User: A glutamate on one helix of this target hydrogen-bonds to the backbone of a nanobody's CDR3 loop. The target is the biliverdin-producing heme oxygenase of Capsulimonas.

Target sequence: MSIELLRRETRQDHQRLEDRLDIHARCATARSYRRLLERFHGFYAPYEAALKRSASLLPDSLHWESRVRLPRLIDDLAAMGVPARQCERLARCPGAPRPETRAEILGCLYVTEGSTLGGQIIRRRIHEMYGSEAPPTAFFEGYGARTGSHWRALCAAIDGALLSPTEQEAMTRVAQGVFRTLETWLCDESPHEEFDA

Starting nanobody: QVQLVETGGGLVQAGGSLRLSCAASGNISGTYLMGWFRQAPGKQRELVAAIIARGIIRYADSVKGRFTISRDNTKGSVYLQMNSLKPEDTAVYYCAALRLLLWDPNPDYWGRGTQVTVSS

Modelled complex:
């Protein structure tokens, strides 16, 4: 019920983000790929800090401490010549969500965890196309072999949360907001990264 | 539903040339990568050439300088011109349309393949 409603209510924001993101184009050069990872870092750094502050609101069955993606981004960026101390100076997404309730956290996780299965397909394609010249893809590994079970556990937690109508609206609004924030942050600009000729 | 059909395979002597064609039925979004892959007996399928994004083409190192991928925008066809063929190019060649999505993976589209045999 809740997961199905959430999927329907976020579909337009989700589809618009996917169309604008255009992962093929981002992967085509080292520069555009590094920029994509830098923008993901700018989102995940403040976002995961906010989730850490709210960790006690989630059931232990989610193992949410193990759902940390930022270290994989840092590893990929280091392999592309952006060391960890330089990552600390990367731009931060001003719209990164700061959830404070269980419903809000579930809405955020729906979006951020929902990308992990597609990420594994992207990783496979990058390696098929680029072979030994493939860029680093640790971020796209998701949770490795546990990616599917992590996603199913989240879906079960969303459906089993027994959210009130007000809580369901908050979860949905937050999920829509995360898709829109990602669209703006990943697709609209960085004034210093714009390709002006 | 998209169907891809390859034509132009066959038997050719080493040093010869072939031109493969791929026709698509149905609409393919401009965000799909279009390309050619090949699989020799007992080997993994490998990339040959792909149009990755607007203005960006990737070739496998083993074919660079000998093969050329192109697209006819009016017909929507994708071609692979194969020159200076070697026996090592012997394989089934597949046309593919691929898309990379984070949240809602789409199915890939693959042709049935066309055999290319290069005799020594």
């Amino acid at each position: 019920m809740s997961i199905e409603l959430l999927r329907r209510e976020t579909r337009q924001d989700h589809q618009r983000l996917e169309d604008r993101l255009d992962i093929h184009a981002r992967c085509a050069t080292a520069r555009s790929y590094r920029r994509l990872l830098e923008r993901f870092h700018g989102f995940y750094a403040p976002y995961e800090a906010a989730l850490k502050r709210s960790a006690s609101l989630l059931p232990d069955s989610l193992h949410w401490e193990s759902r940390v993606r930022l270290p994989r981004l840092i590893d990929d960026l280091a392999a592309m010549g952006v060391p960890a101390r330089q990552c600390e100076r990367l731009a931060r997404c001003p719209g990164a969500p700061r959830p404070e309730t269980r419903a809000e956290i579930l809405g955020c996780l729906y979006v951020t965890e929902g990308s992990t299965l597609g990420g594994q397909i992207i990783r496979r394609r990058i390696h098929e196309m680029y072979g030994s010249e493939a860029p680093p893809t640790a971020f796209f590994e998701g949770y490795g072999a546990r990616t599917g079970s992590h996603w199913r556990a989240l879906c079960a937690a969303i459906d089993g949360a027994l959210l009130s109508p007000t809580e369901q609206e908050a979860m949905t609004r937050v999920a829509q907001g995360v898709f829109r924030t990602l669209e703006t942050w990943l697709c609209d600009e960085s004034p210093h990264e714009e390709f002006d000729a | 539903q998209v169907q891809l059909v390859e034509t132009g395979g066959g038997l050719v002597q080493a040093g010869g040339s072939l031109r493969l064609s791929c026709a698509a039925s149905g609409n393919i979004s401009g965000t799909y990568l279009m390309g050619w892959f090949r699989q020799a007996p007992g080997k993994q399928r490998e990339l040959v050439a792909a149009i990755i994004a607007r203005g960006i083409i990737r070739y496998a190192d083993s074919v660079k300088g000998r093969f050329t991928i192109s697209r006819d925008n009016t017909k929507g066809s994708v071609y692979l011109q194969m020159n200076s063929l070697k026996p090592e190019d012997t394989a089934v060649y597949y046309c593919a349309a691929l898309r990379l999505l984070l949240w809602d993976p789409n199915p890939d589209y693959w042709g049935r393949g066309t055999q290319v045999t290069v005799s020594s």

How do the two meet?

Reply: That glutamate is target E18, with both chains numbered sequentially rather than by an antibody scheme. CDR3 reaches between the helices bearing target E18 and S115, while CDR1 and CDR2 lie against target H24 and M129. All structures here are predicted, and every verdict on binding is calculated from them, not measured. Each design modifies the best one so far, called the template.

User: The first design has L33I, I56T, L101R and W103G. On the target, binder L33 touches H24 and M129, I56 meets A28, L101 meets E18, and W103 fills a pocket lined by H14, L17, E18, V111, G114, S115, F179 and L182. What happens?

Reply: It is a far poorer predicted binder, and no reliable pose emerges. Emptying the pocket by trading tryptophan for glycine is the likeliest cause, though the other substitutions may contribute.

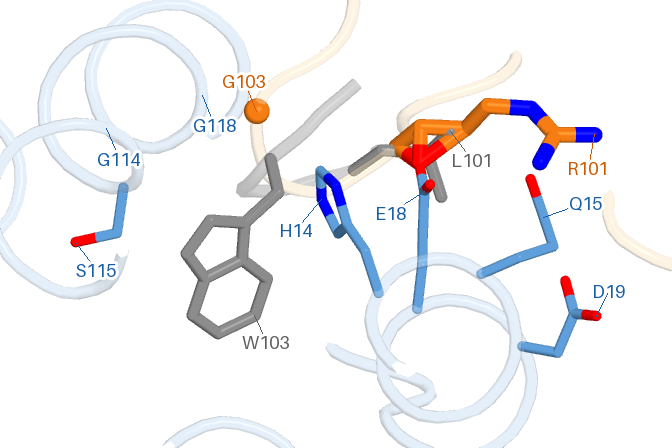
Binder W103G and L101R near target H14, E18 and S115, with old side chains gray, new ones orange and target residues blue. In every panel, a dashed line is a polar contact in that particular model; a bond that most other predictions lack is treated as absent in the text.

User: What about T31S with L33I? Binder T31 only grazes target H24, and L33 rests on target H24 and M129.

Reply: The calculation favors this pair, which becomes the template. Binder S31 hydrogen-bonds to target D22 and H24, while I33 keeps the leucine's partners. The new polar contacts may explain the gain, but neither substitution is tested alone.

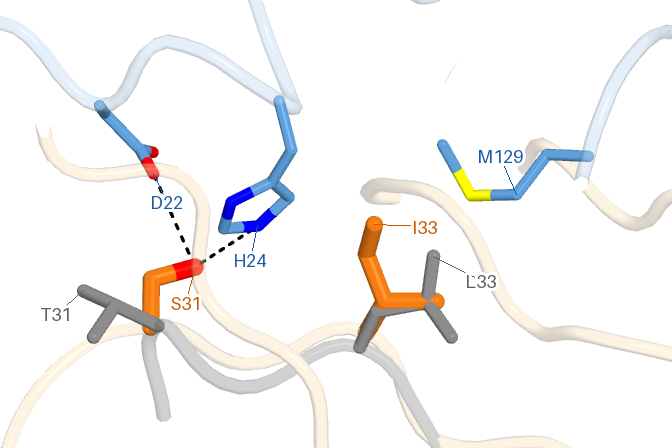
Binder L33I and T31S beside target D22, H24 and M129.

User: S31A replaces that serine, and L102I changes a leucine lying against target I23, S115, I122 and F140. How do they fare?

Reply: They are expected to hurt. Alanine has no hydroxyl to bond with target D22 and H24. Binder I102 keeps its backbone bond to target E18 and reaches L21, but leaves F140. Either loss could matter.

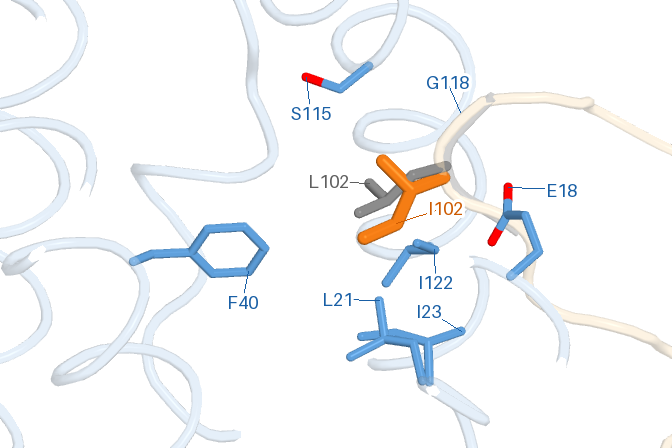
Binder L102I among target L21, I23, S115 and I122.

User: Consider Y32H, L101A, L102W and D104G. Besides L102's hydrophobic contacts, binder Y32 brushes target H24, L101 leans on target E18, and D104 bonds to that glutamate through its backbone.

Reply: This design is inferior by the score. Binder W102 fits, reaching target F40 and F139, and H32 stays marginal. However, A101 and G104 make only faint contact, and binder R99 loses its salt bridge to target D19. The larger ring may not repay a loosening of the surrounding loop.

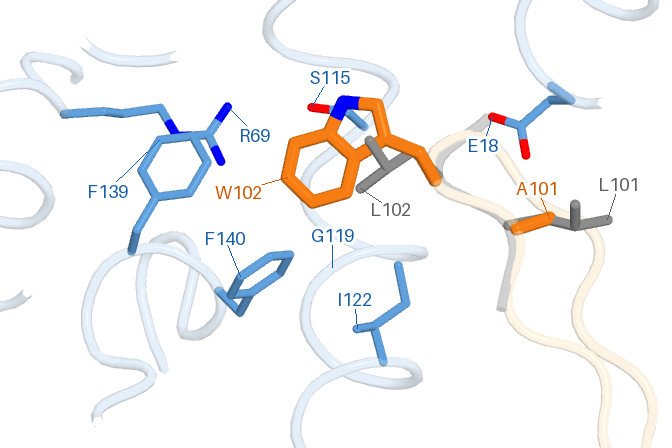
Binder L102W and L101A with target E18, I122, F139 and F140.

User: And I33V with W103T? The isoleucine touches target H24 and M129, and the tryptophan sits in its pocket, hydrogen-bonded to the backbone of target V111.

Reply: They are predicted to destabilize the complex greatly, and the nanobody cannot be placed with confidence. Threonine, like glycine, is probably too small for the pocket, although the shorter valine is not cleared of blame.

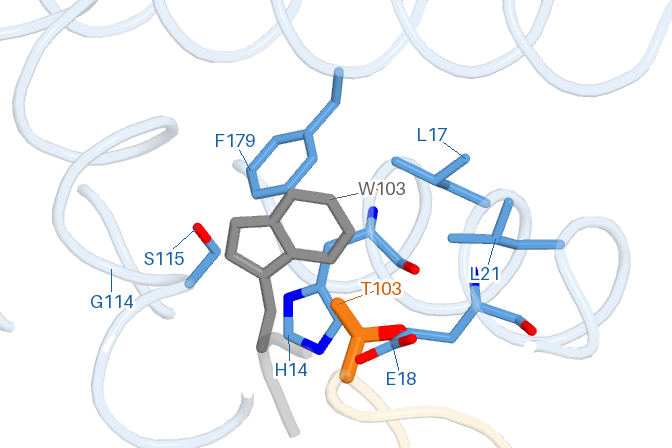
Binder W103T, laid onto the earlier design's pose, near target H14, L17 and F179.

User: Next come G30S, R99S, L100A and L101R. Binder G30 has no consistent partner, R99 pairs with target D19, L100 contacts target I23, H24, I122 and R125, and L101 touches target E18.

Reply: The result is a better predicted binder, and all four carry forward. Binder R101 still lies along target E18 and adds a hydrogen bond to Q15. The S99 backbone bonds to target R125, A100 retains only target H24, and S30 stays free. Arginine plausibly suits the acidic patch of target E18 and D19, but the credit cannot be divided.

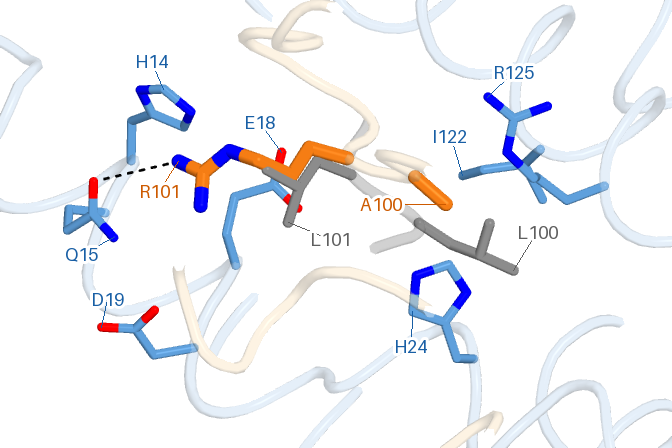
Binder L100A and L101R near target Q15, E18, H24 and R125.

User: What do R58N and R101H do? Binder R58 bonds to the backbone of target M129, touches Y130 and forms a salt bridge with E133, while binder R101 engages target Q15 and E18.

Reply: The calculation disfavors them. Binder N58 keeps only the bond to target M129, and H101 only the contact with target E18. Both replacements probably lack the reach and positive charge that these acidic surroundings reward.

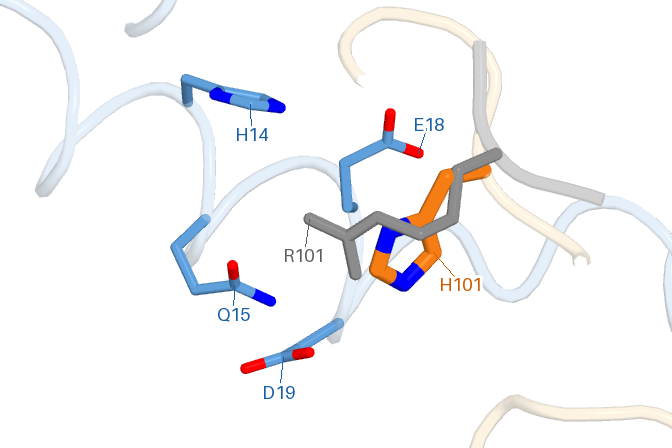
Binder R101H beside target Q15, E18 and D19.

User: Suppose that same R101 changes by R101Q, together with L98Y, where the leucine rests against target R125.

Reply: That makes a poorer predicted binder. Binder Y98 keeps target R125 and adds a hydrogen bond to E128, whereas Q101 loses the bond to target Q15. Giving up the arginine may outweigh the new bond, or the tyrosine's bulk may carry its own cost.

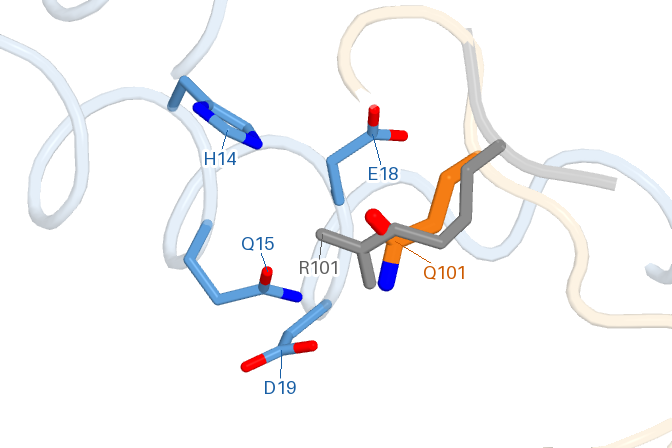
Binder R101Q with target H14, Q15, E18 and D19.

User: How about L98I and D108N? Both original residues meet target R125, and the aspartate forms salt bridges with it and with target R124.

Reply: They are expected to hurt badly. Binder I98 still touches target R125, but N108 makes neither salt bridge, and binder S99 loses its backbone bond. Removing a negative charge beside the target's arginines seems the main problem.

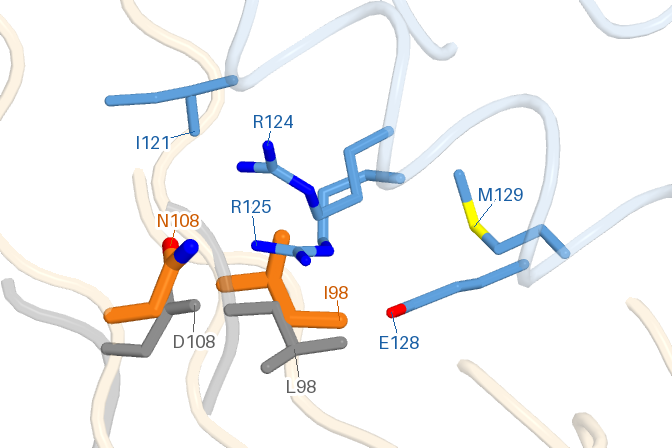
Binder L98I and D108N near target I121, R124 and R125.

User: Take I52L and L102R. In the template, binder I52 contacts target H24 and M129, and L102 contacts target I23, I122 and F140.

Reply: By the score this design is far inferior. It has no trustworthy pose, so its contacts are unknown. A charged arginine would presumably be costly in that hydrophobic recess, though I52L could also interfere.

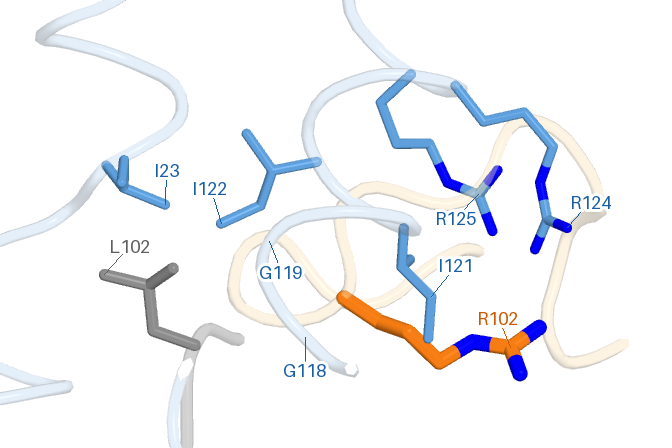
Binder L102R, laid onto the earlier design's pose, near target I23, I122 and R125.

User: What about A100L and W103F? Binder A100 touches target H24, and W103 fills its pocket, bonded to the backbone of target V111.

Reply: This is a much poorer predicted binder. Binder L100 regains its earlier packing, while F103 stays in the pocket but loses target G114 and the hydrogen bond to V111. Earlier templates tolerate L100, so the missing indole is the stronger suspect.

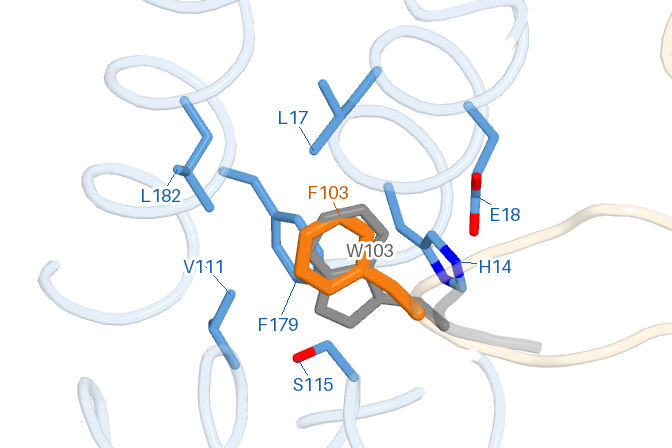
Binder W103F among target H14, V111, F179 and L182.

User: What of R58Y, L102V, D104S and D108M? Binder R58 pairs with target E133, L102 occupies the recess, D104 now touches target H14, and D108 pairs with target R124 and R125.

Reply: The combination is strongly disfavored by the calculation, with no dependable placement on the target. Removing salt bridges in separate regions while shortening the leucine may take away too much support at once.

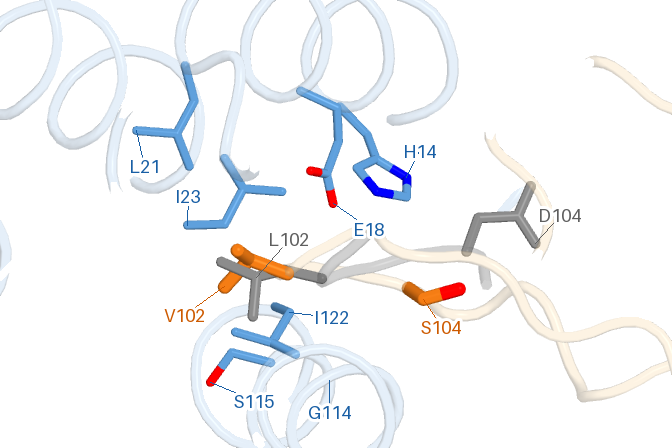
Binder L102V and D104S near target H14, E18, I23 and I122.

User: And S31N, I33L, R58T and P105A? Binder S31 now just skims target H24, I33 presses against that histidine, R58 engages target M129, Y130 and E133, and P105 lies on target G118 and I121.

Reply: These are predicted to destabilize the complex severely. Binder T58 has no lasting contact, and N31 and A105 hardly reach the target, although L33 adds target M129. Losing the arginine's network and the rigid proline's packing is a plausible explanation.

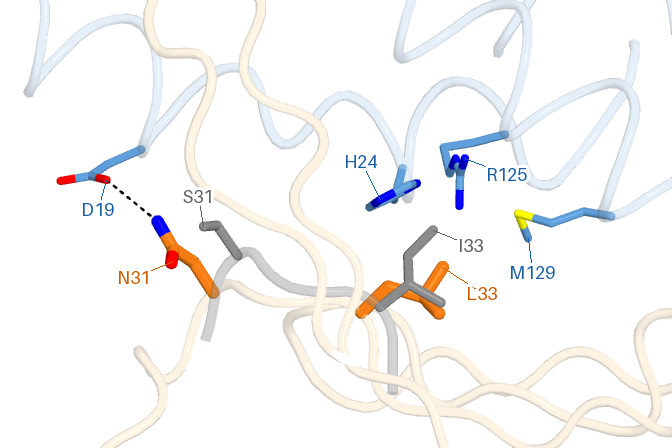
Binder I33L and S31N beside target D19, H24 and M129.

User: Y32F and P107Y both replace residues with no regular target contact. What follows?

Reply: They are expected to help, and both join the template. Binder F32 remains out of contact and Y107 only brushes target R125, so direct contacts do not explain the gain. CDR3 may settle differently, since binder R101 trades its bond to target Q15 for a salt bridge with D19, and binder D104 now hydrogen-bonds to target H14.

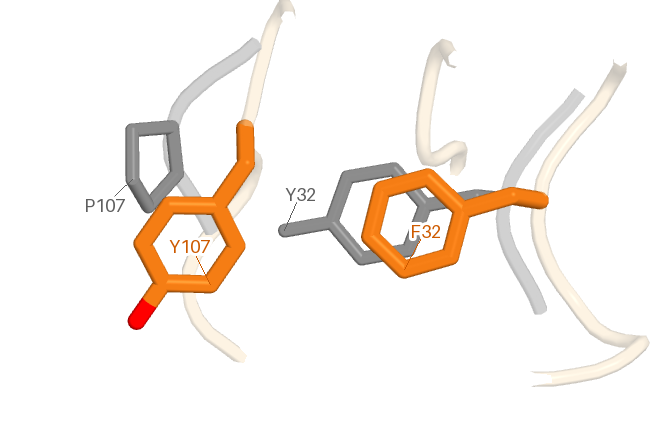
Binder P107Y and Y32F, with no target residue close enough to be drawn.

User: Consider I52V, R58K, S99G and A100T. Binder I52 touches target H24 and M129, R58 pairs with target E133, the S99 backbone bonds to target R125, and A100 meets target H24.

Reply: The score rates this design inferior. Binder T100 adds a hydrogen bond to target H24 and G99 keeps its backbone bond, but V52 no longer packs against that histidine. Binder K58 loses the bond to target M129 and the bridge to E133, suggesting that positive charge alone does not replace arginine.

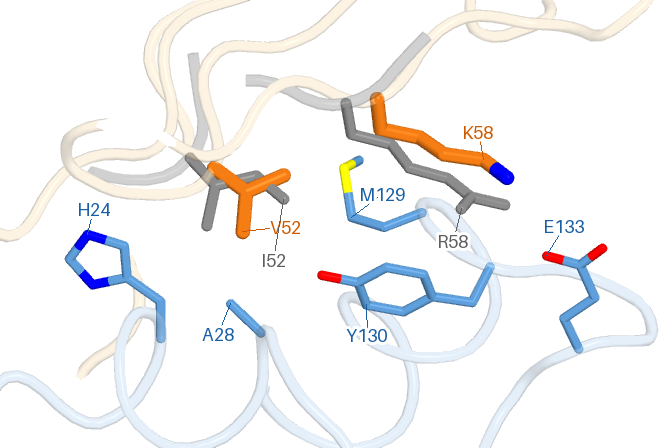
Binder I52V and R58K near target H24, M129, Y130 and E133.

User: How do R101G and W103F fare? The arginine engages target E18 and D19, and the tryptophan holds its usual pocket.

Reply: The calculation heavily disfavors them. Binder G101 gives up the salt bridge, and F103 again lacks the bond to target V111. New backbone bonds to target H14 apparently do not compensate, though the cost of each substitution is unresolved.

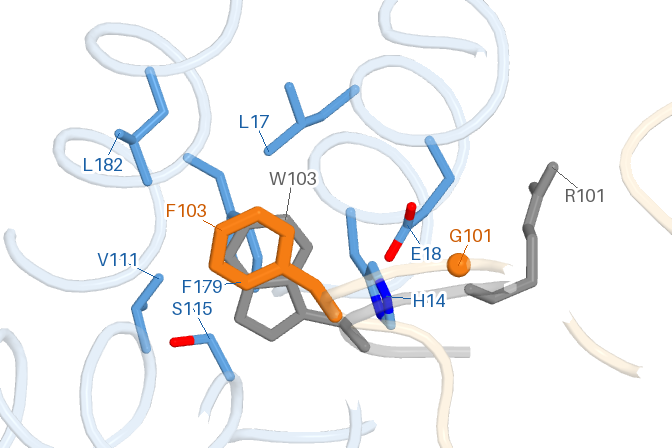
Binder W103F and R101G with target H14, E18, V111 and F179.

User: Which design is best overall?

Reply: The template carrying G30S, T31S, Y32F, L33I, R99S, L100A, L101R and P107Y. It is a far better predicted binder than the start, with a confidently modelled interface.

Its sequence: QVQLVETGGGLVQAGGSLRLSCAASGNISSSFIMGWFRQAPGKQRELVAAIIARGIIRYADSVKGRFTISRDNTKGSVYLQMNSLKPEDTAVYYCAALSARLWDPNYDYWGRGTQVTVSS

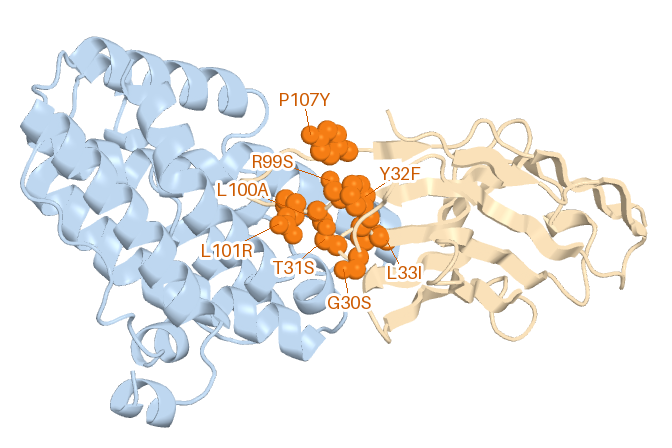
The whole final complex, with the target pale blue, the binder pale orange and side chains that differ from the start as orange spheres.

User: What does this target want from a binder?

Reply: Since substitutions always come in groups, the lessons are inferences. The predictions favor tryptophan at binder position 103, filling the pocket and bonding to target V111, beside a leucine at 102 in the hydrophobic recess, with the loop's backbone bonded to target E18.

Around that core they favor matched charges: binder R101 by target E18 and D19, binder D108 by target R124 and R125, and binder R58 by target E133. Isoleucines at binder positions 33 and 52 cover target H24 and M129, with a small polar serine at 31 nearby. Designs that shrink binder W103, reshape or charge L102, or remove those salt bridges are consistently disfavored.